# Antibody Fv designs against a TACK group 4Fe-4S ferredoxin-type domain-containing protein

Target, a 4Fe-4S ferredoxin-type domain-containing protein from the TACK group: MEIWVVTFQSGKHLKLTFDASKCLGCRACQIACATQLFSSLNLRESGIRVNGLPFNSNASFCKQCREPACMDHCDLNAIYLSGGVVMIDYDSCAGCKVCVKACPYDAMFWHEEKNLPIKCNLCNGNPRCVEVCPTHALEVEEEW

Starting Fv, with each chain numbered sequentially: VH: QVQLQESGPGLVAPSQSLSITCTVSGFPLSIYVVNWVRQPPGKGLEWLGMIALEETTTYNSALKSRLSISKDNSKSQVFLKMNSLHTDDTARYYCARSVQRLMAYWGQGTTLTVSS VL: DIVLTQSPASLSASVGETVTITCRASGNINNYLAWYQQKQGKSPQLLVYSASNLVDGVPSRFSGSGSGTQYSLKINSLQPEDFGSYYCQHYYNSTRTFGGGTKLEIK

All structures and binding effects described here are computer predictions, and none has been measured.

## VH L53A

Swapping VH Leu53 in CDR-H2 for alanine is computed to be strongly unfavorable. In the starting design, the leucine lies against target His73, Lys101 and Ala102, all in helices, while its backbone hydrogen bonds to His73. The candidate has no reliable placement on the target, so its contacts cannot be read. A methyl group is probably too short to span this patch.

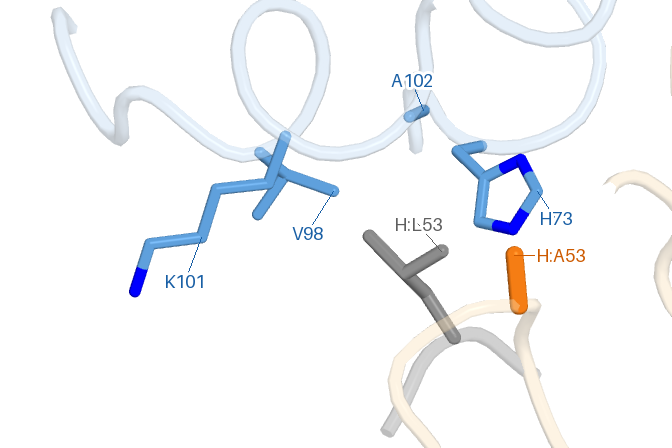
VH L53A beside target His73, Val98, Lys101 and Ala102, with the old side chain in gray, the new one in orange and target residues in blue. These views use one predicted model apiece and draw its polar contacts as dashes; the text follows the consensus of the predictions, so the two can differ.

## VL S94T

The CDR-L3 swap VL S94T comes out about level with the starting design in the prediction. The serine only grazes target Asp75, whereas the larger threonine rests against it. Meanwhile, VH Arg101 loses its salt bridge to Asp75 and its packing against target Asn77. The gain and losses may cancel, and the swap is not kept.

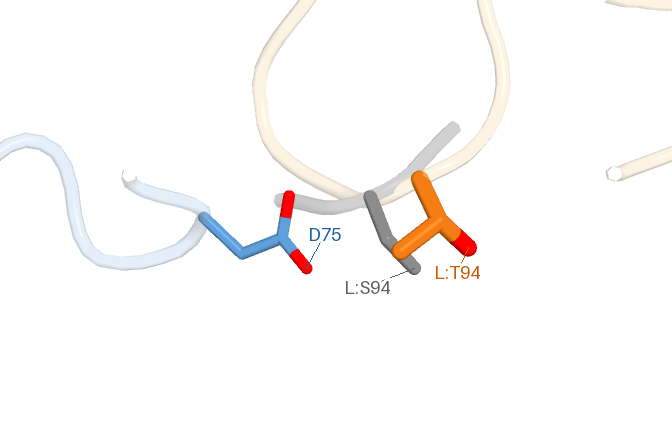
VL S94T next to target Asp75.

## VH Q100S

With VH Q100S in CDR-H3, the candidate falls far behind in the prediction. VH Gln100 packs against target Phe8 and Met71 and hydrogen bonds through its backbone to target Asp72. The serine version yields no trustworthy complex. Serine could in principle keep the backbone bond, so the likelier cost is the length that lets glutamine reach those nonpolar neighbors.

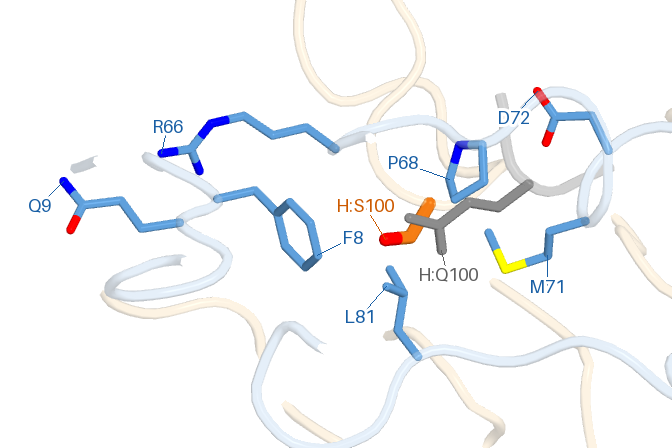
VH Q100S among target Phe8, Gln9, Arg66, Pro68, Met71, Asp72 and Leu81.

## VH R101M

VH R101M, at the next CDR-H3 position, is computed to be highly unfavorable. The arginine lies along target Asp72, Cys74, Asp75 and Asn77. It forms a salt bridge with Asp75 and hydrogen bonds to Asn77 and the backbone of Cys74 and Asp75, while its own backbone bonds to Asp72. Methionine is long and flexible, but its side chain has neither charge nor hydrogen bond donors. That mismatch with an oxygen-rich site plausibly explains why no dependable binding mode emerges.

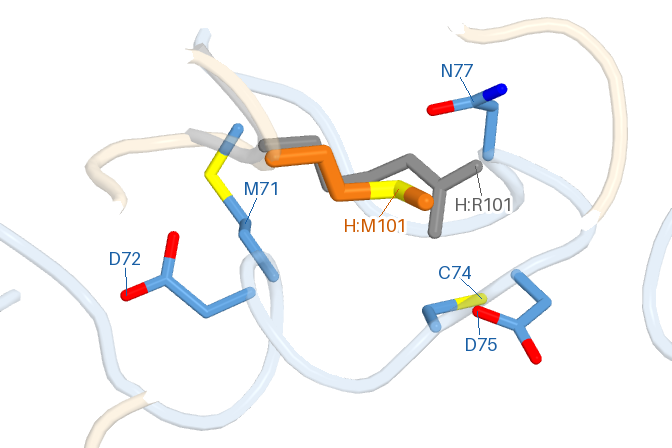
VH R101M with target Met71, Asp72, Cys74, Asp75 and Asn77.

## VH Y105D

The prediction puts VH Y105D, at the end of CDR-H3, far behind the starting design. VH Tyr105 packs against target Glu67 and hydrogen bonds both to it and to the backbone of target Val6. The candidate cannot be positioned with any certainty. Aspartate gives up the ring and the reach of its hydroxyl, and it may also repel Glu67.

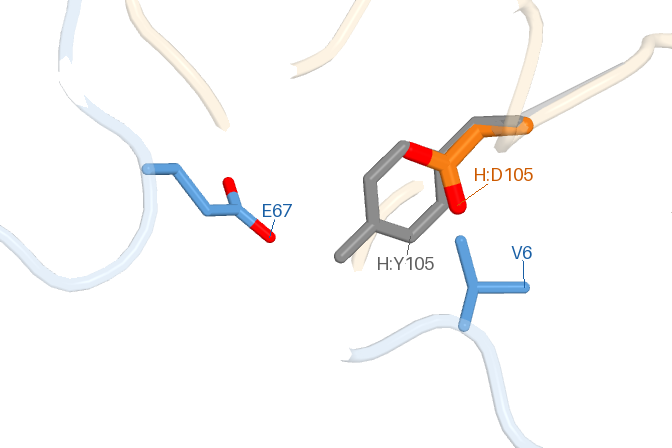
VH Y105D laid onto the earlier design's pose, with target Val6 and Glu67.

## VH L53G

Glycine in place of VH Leu53 is computed to be very unfavorable. As with alanine, the position of the Fv becomes uncertain. Nothing remains of the side chain that covers target His73, Lys101 and Ala102, and glycine may also loosen CDR-H2. Lost packing is the simplest explanation that fits both swaps.

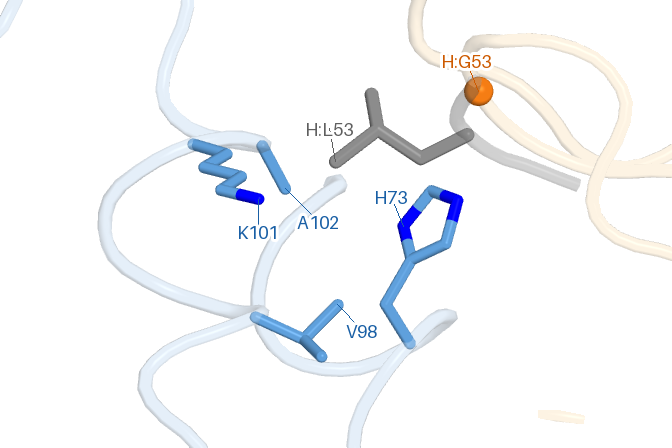
VH L53G laid onto the earlier design's pose, with target His73, Val98, Lys101 and Ala102.

## VH Y32H + R97Y + S98G

Together, VH Y32H + R97Y + S98G come out far behind in the prediction, with no credible docked structure. Before the swaps, VH Tyr32 in CDR-H1 hydrogen bonds to the backbone of target Glu67 and rests on target Ala69. In CDR-H3, Arg97 forms a salt bridge with Glu67, and Ser98 just brushes target Asp72. A shorter ring at 32 and a neutral one at 97 could undermine the hold on Glu67, while glycine could make the loop floppier. No single swap can be assigned the loss.

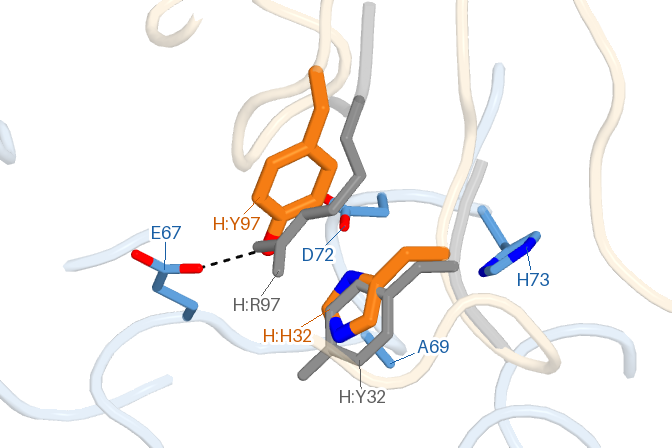
VH Y32H + R97Y near target Glu67, Ala69, Asp72 and His73.

## VH Y105K

VH Y105K is computed to be sharply unfavorable. Lysine might be expected to pair with target Glu67, yet the candidate has no well-defined place on the target. Since both charges fare badly here, repulsion alone is a poor explanation. The position more likely depends on tyrosine's flat ring and the placement of its hydroxyl.

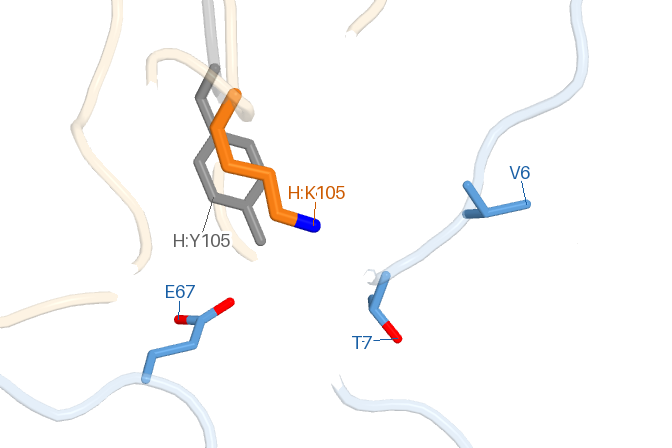
VH Y105K near target Val6, Thr7 and Glu67.

## VH V99I + L102V + VL D56E

The combination VH V99I + L102V + VL D56E lands far behind in the prediction. In CDR-H3, Val99 touches target Phe8 and Glu67, and Leu102 also packs against Phe8. VL Asp56, in CDR-L2, hydrogen bonds to the side chain and backbone of target Ser10. Each swap adds or removes just one carbon, but together they leave no convincing complex. The fit around this target loop may be sensitive to size, though the responsible swap is unknown. The starting design remains the running best.

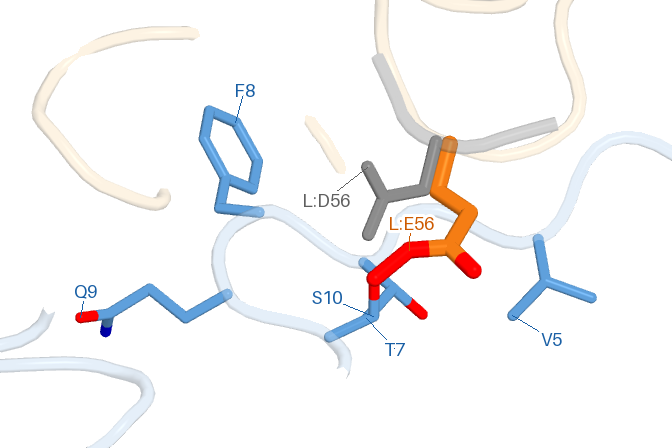
VL D56E beside target Val5, Thr7, Phe8, Gln9 and Ser10.

## VH T56K

VH T56K in CDR-H2 is computed to be favorable and becomes the running best. Neither the threonine nor the lysine keeps a steady contact with the target, so direct contacts do not explain the gain. Elsewhere, the backbone of VH Ile31 acquires a hydrogen bond to target His73. A small shift of the loops or longer-range attraction to acidic target residues could contribute.

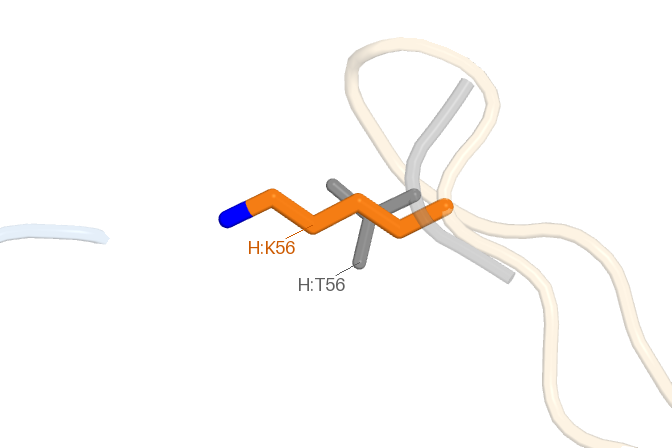
VH T56K, with no target residue close enough to be drawn.

## VH A104I

Added to the running best, VH A104I in CDR-H3 comes out ahead in the prediction and is carried forward. Both residues touch target Phe8, but isoleucine offers the ring more nonpolar surface and probably fills the space better. VH Ser98 also gains a hydrogen bond to target Asp72, and VL Tyr32 gains one to the backbone of target Asn77. The improvement comes despite VL Glu81 approaching the like-charged target Glu2.

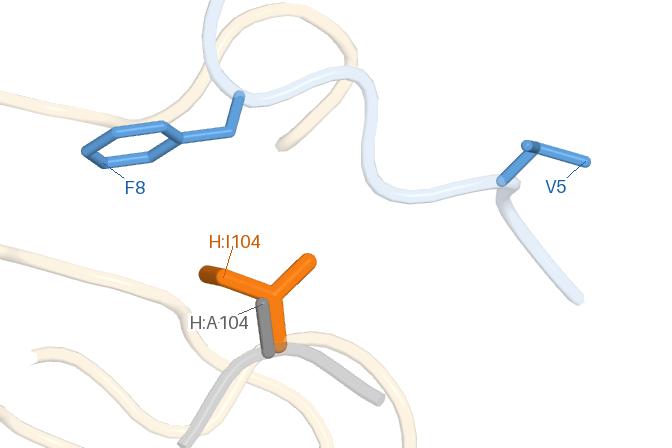
VH A104I next to target Val5 and Phe8.

## VH L102I

The CDR-H3 swap VH L102I is computed to be roughly neutral and is not adopted. Isoleucine packs against target Phe8 just as leucine does. With size and hydrophobicity preserved, the position of the branch seems to matter little.

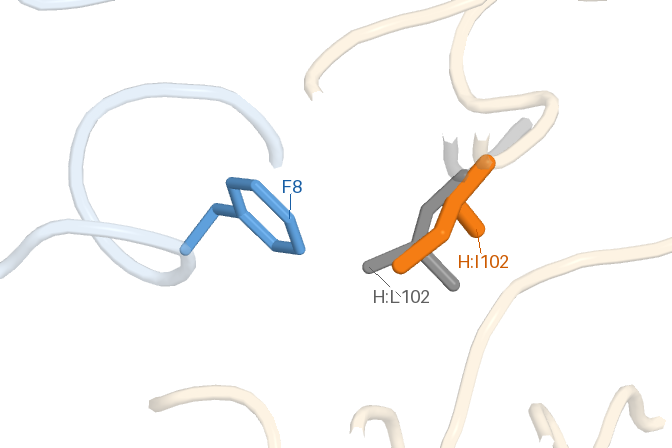
VH L102I beside target Phe8.

## VH S98T + V99N + R101K

The CDR-H3 set VH S98T + V99N + R101K comes out ahead in the prediction and joins the running best. Thr98 keeps the serine's hydrogen bond to target Asp72, and Asn99 keeps the valine's packing against target Phe8 and Glu67. VH Lys101 retains the arginine's hydrogen bonds to target Asp72, Cys74, Asp75 and Asn77, but loses the Asp75 salt bridge and packs only against Asp72. Set beside methionine, this suggests that a positively charged donor matters more here than that particular salt bridge.

Elsewhere, target Gln9 gains hydrogen bonds from VH Gln100 and VL Tyr49, and the tyrosine also packs against it. VH Val33 loses contact with Asp72, and VL Tyr32 and Tyr91 lose hydrogen bonds to Asn77. Engaging Gln9 may outweigh these losses, but the credit belongs to the set as a whole.

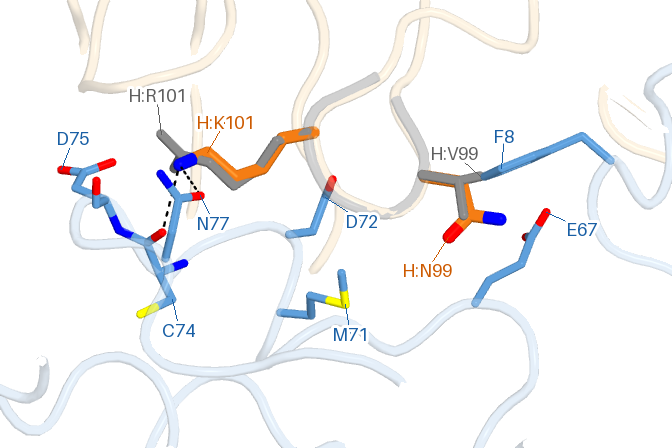
VH R101K + V99N with target Phe8, Glu67, Met71, Asp72, Cys74, Asp75 and Asn77.

## VH A52S + N99V + I104A

VH A52S + N99V + I104A, which undoes two earlier swaps, is computed to be strongly unfavorable against the running best. Position 52 in CDR-H2 only skims target His73 either way, and Val99 touches the same target residues as Asn99. Ala104, however, contacts target Val6 in place of Phe8.

VH Val33 loses its packing against His73, VH Leu53 its backbone bond to His73, and VH Gln100 its bond to target Gln9. New contacts from VH Ile31 to His73, VL Gln45 to target Trp4 and VL Tyr49 to the Phe8 backbone apparently do not compensate. The result fits the earlier benefit of Ile104, although the three effects cannot be separated.

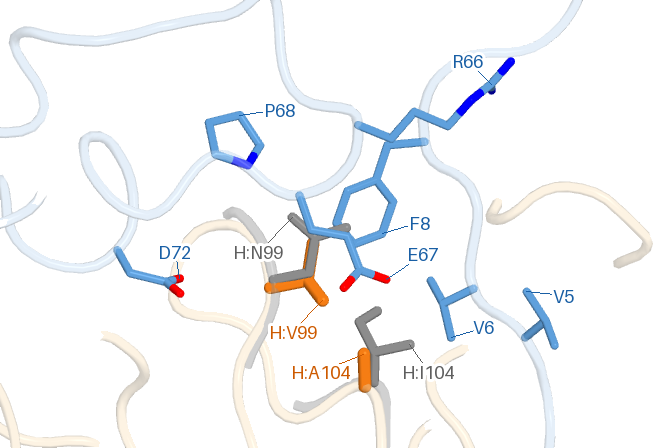
VH N99V + I104A among target Val5, Val6, Phe8, Arg66, Glu67, Pro68 and Asp72.

## VL Y92F

The prediction is essentially unchanged by VL Y92F in CDR-L3, and the tyrosine stays. This residue hydrogen bonds to target Asn77 through its backbone, which phenylalanine does equally well. The hydroxyl therefore appears dispensable.

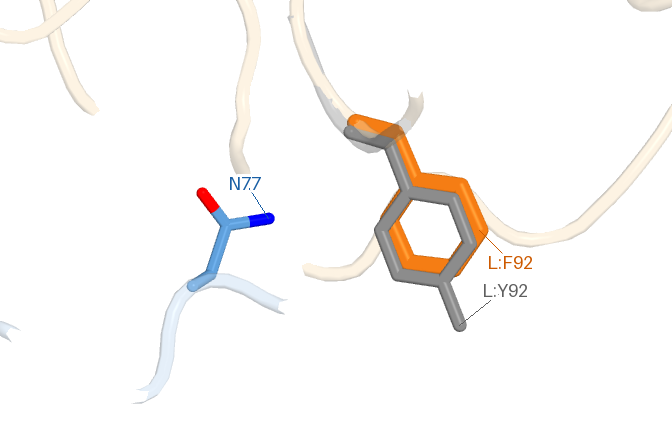
VL Y92F next to target Asn77.

## VH L53S

VH L53S comes out behind the running best in the prediction. Serine keeps the backbone bond and packing with target His73 and even adds a hydrogen bond to it, but no longer reaches target Lys101 or Ala102. VH Glu54 also loses its salt bridge to target Lys101, and VH Tyr32 leaves target Ala69. The penalty is milder than for alanine or glycine, though those were tested on the starting design. All three results suggest that this position needs leucine's nonpolar reach.

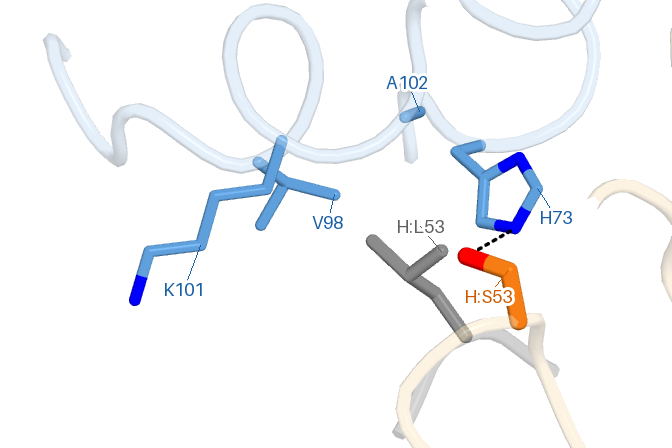
VH L53S with target His73, Val98, Lys101 and Ala102.

## The overall best design

The best design carries VH T56K + S98T + V99N + R101K + A104I with an unchanged VL, and it comes out far ahead of the start in the prediction.

Final Fv: VH: QVQLQESGPGLVAPSQSLSITCTVSGFPLSIYVVNWVRQPPGKGLEWLGMIALEEKTTYNSALKSRLSISKDNSKSQVFLKMNSLHTDDTARYYCARTNQKLMIYWGQGTTLTVSS VL: DIVLTQSPASLSASVGETVTITCRASGNINNYLAWYQQKQGKSPQLLVYSASNLVDGVPSRFSGSGSGTQYSLKINSLQPEDFGSYYCQHYYNSTRTFGGGTKLEIK

Its interface is predicted with confidence. VH Lys56 now forms a salt bridge with target Asp75, a contact not seen when the swap is first introduced.

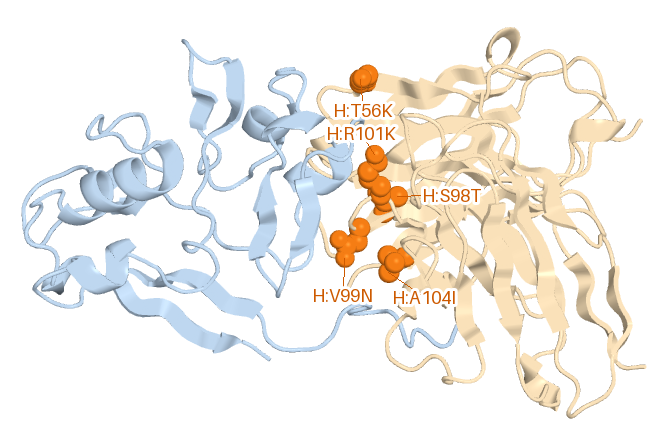
The whole final complex, with the target in pale blue, the binder in pale orange and side chains that differ from the start as orange spheres.

## What this target wants from a binder

The predictions favor close, largely nonpolar packing around target Phe8. VH Ile104 is preferred over alanine, VH 102 accepts leucine or isoleucine, and VH Gln100 supplies a long side chain that also reaches target Gln9, Met71 and Leu81. VL Leu46, Tyr49 and Val55 complete the enclosure, while VL Asp56 bonds to target Ser10 and the VL framework covers target Trp4.

On the acidic surface, the predictions favor well-placed hydrogen bond donors and positive charges. Target Glu67 is held by VH Tyr32, Arg97 and Tyr105. The stretch from target Asp72 to Asn77 suits lysine or arginine at VH 101, supported by a hydroxyl at VH 98 and lysine at VH 56. Across target His73, Lys101 and Ala102, the preferred residue is VH Leu53, with VH Glu54 alongside to pair with the target lysine.

The swaps predicted to cost most when made alone are shortening VH 53 or 100, putting methionine at VH 101, and replacing VH Tyr105 with aspartate or lysine. Several conservative swaps together near target Phe8 and Ser10 also carry risk. Small changes at VL 92 and 94 are computed to be tolerated but bring no clear gain.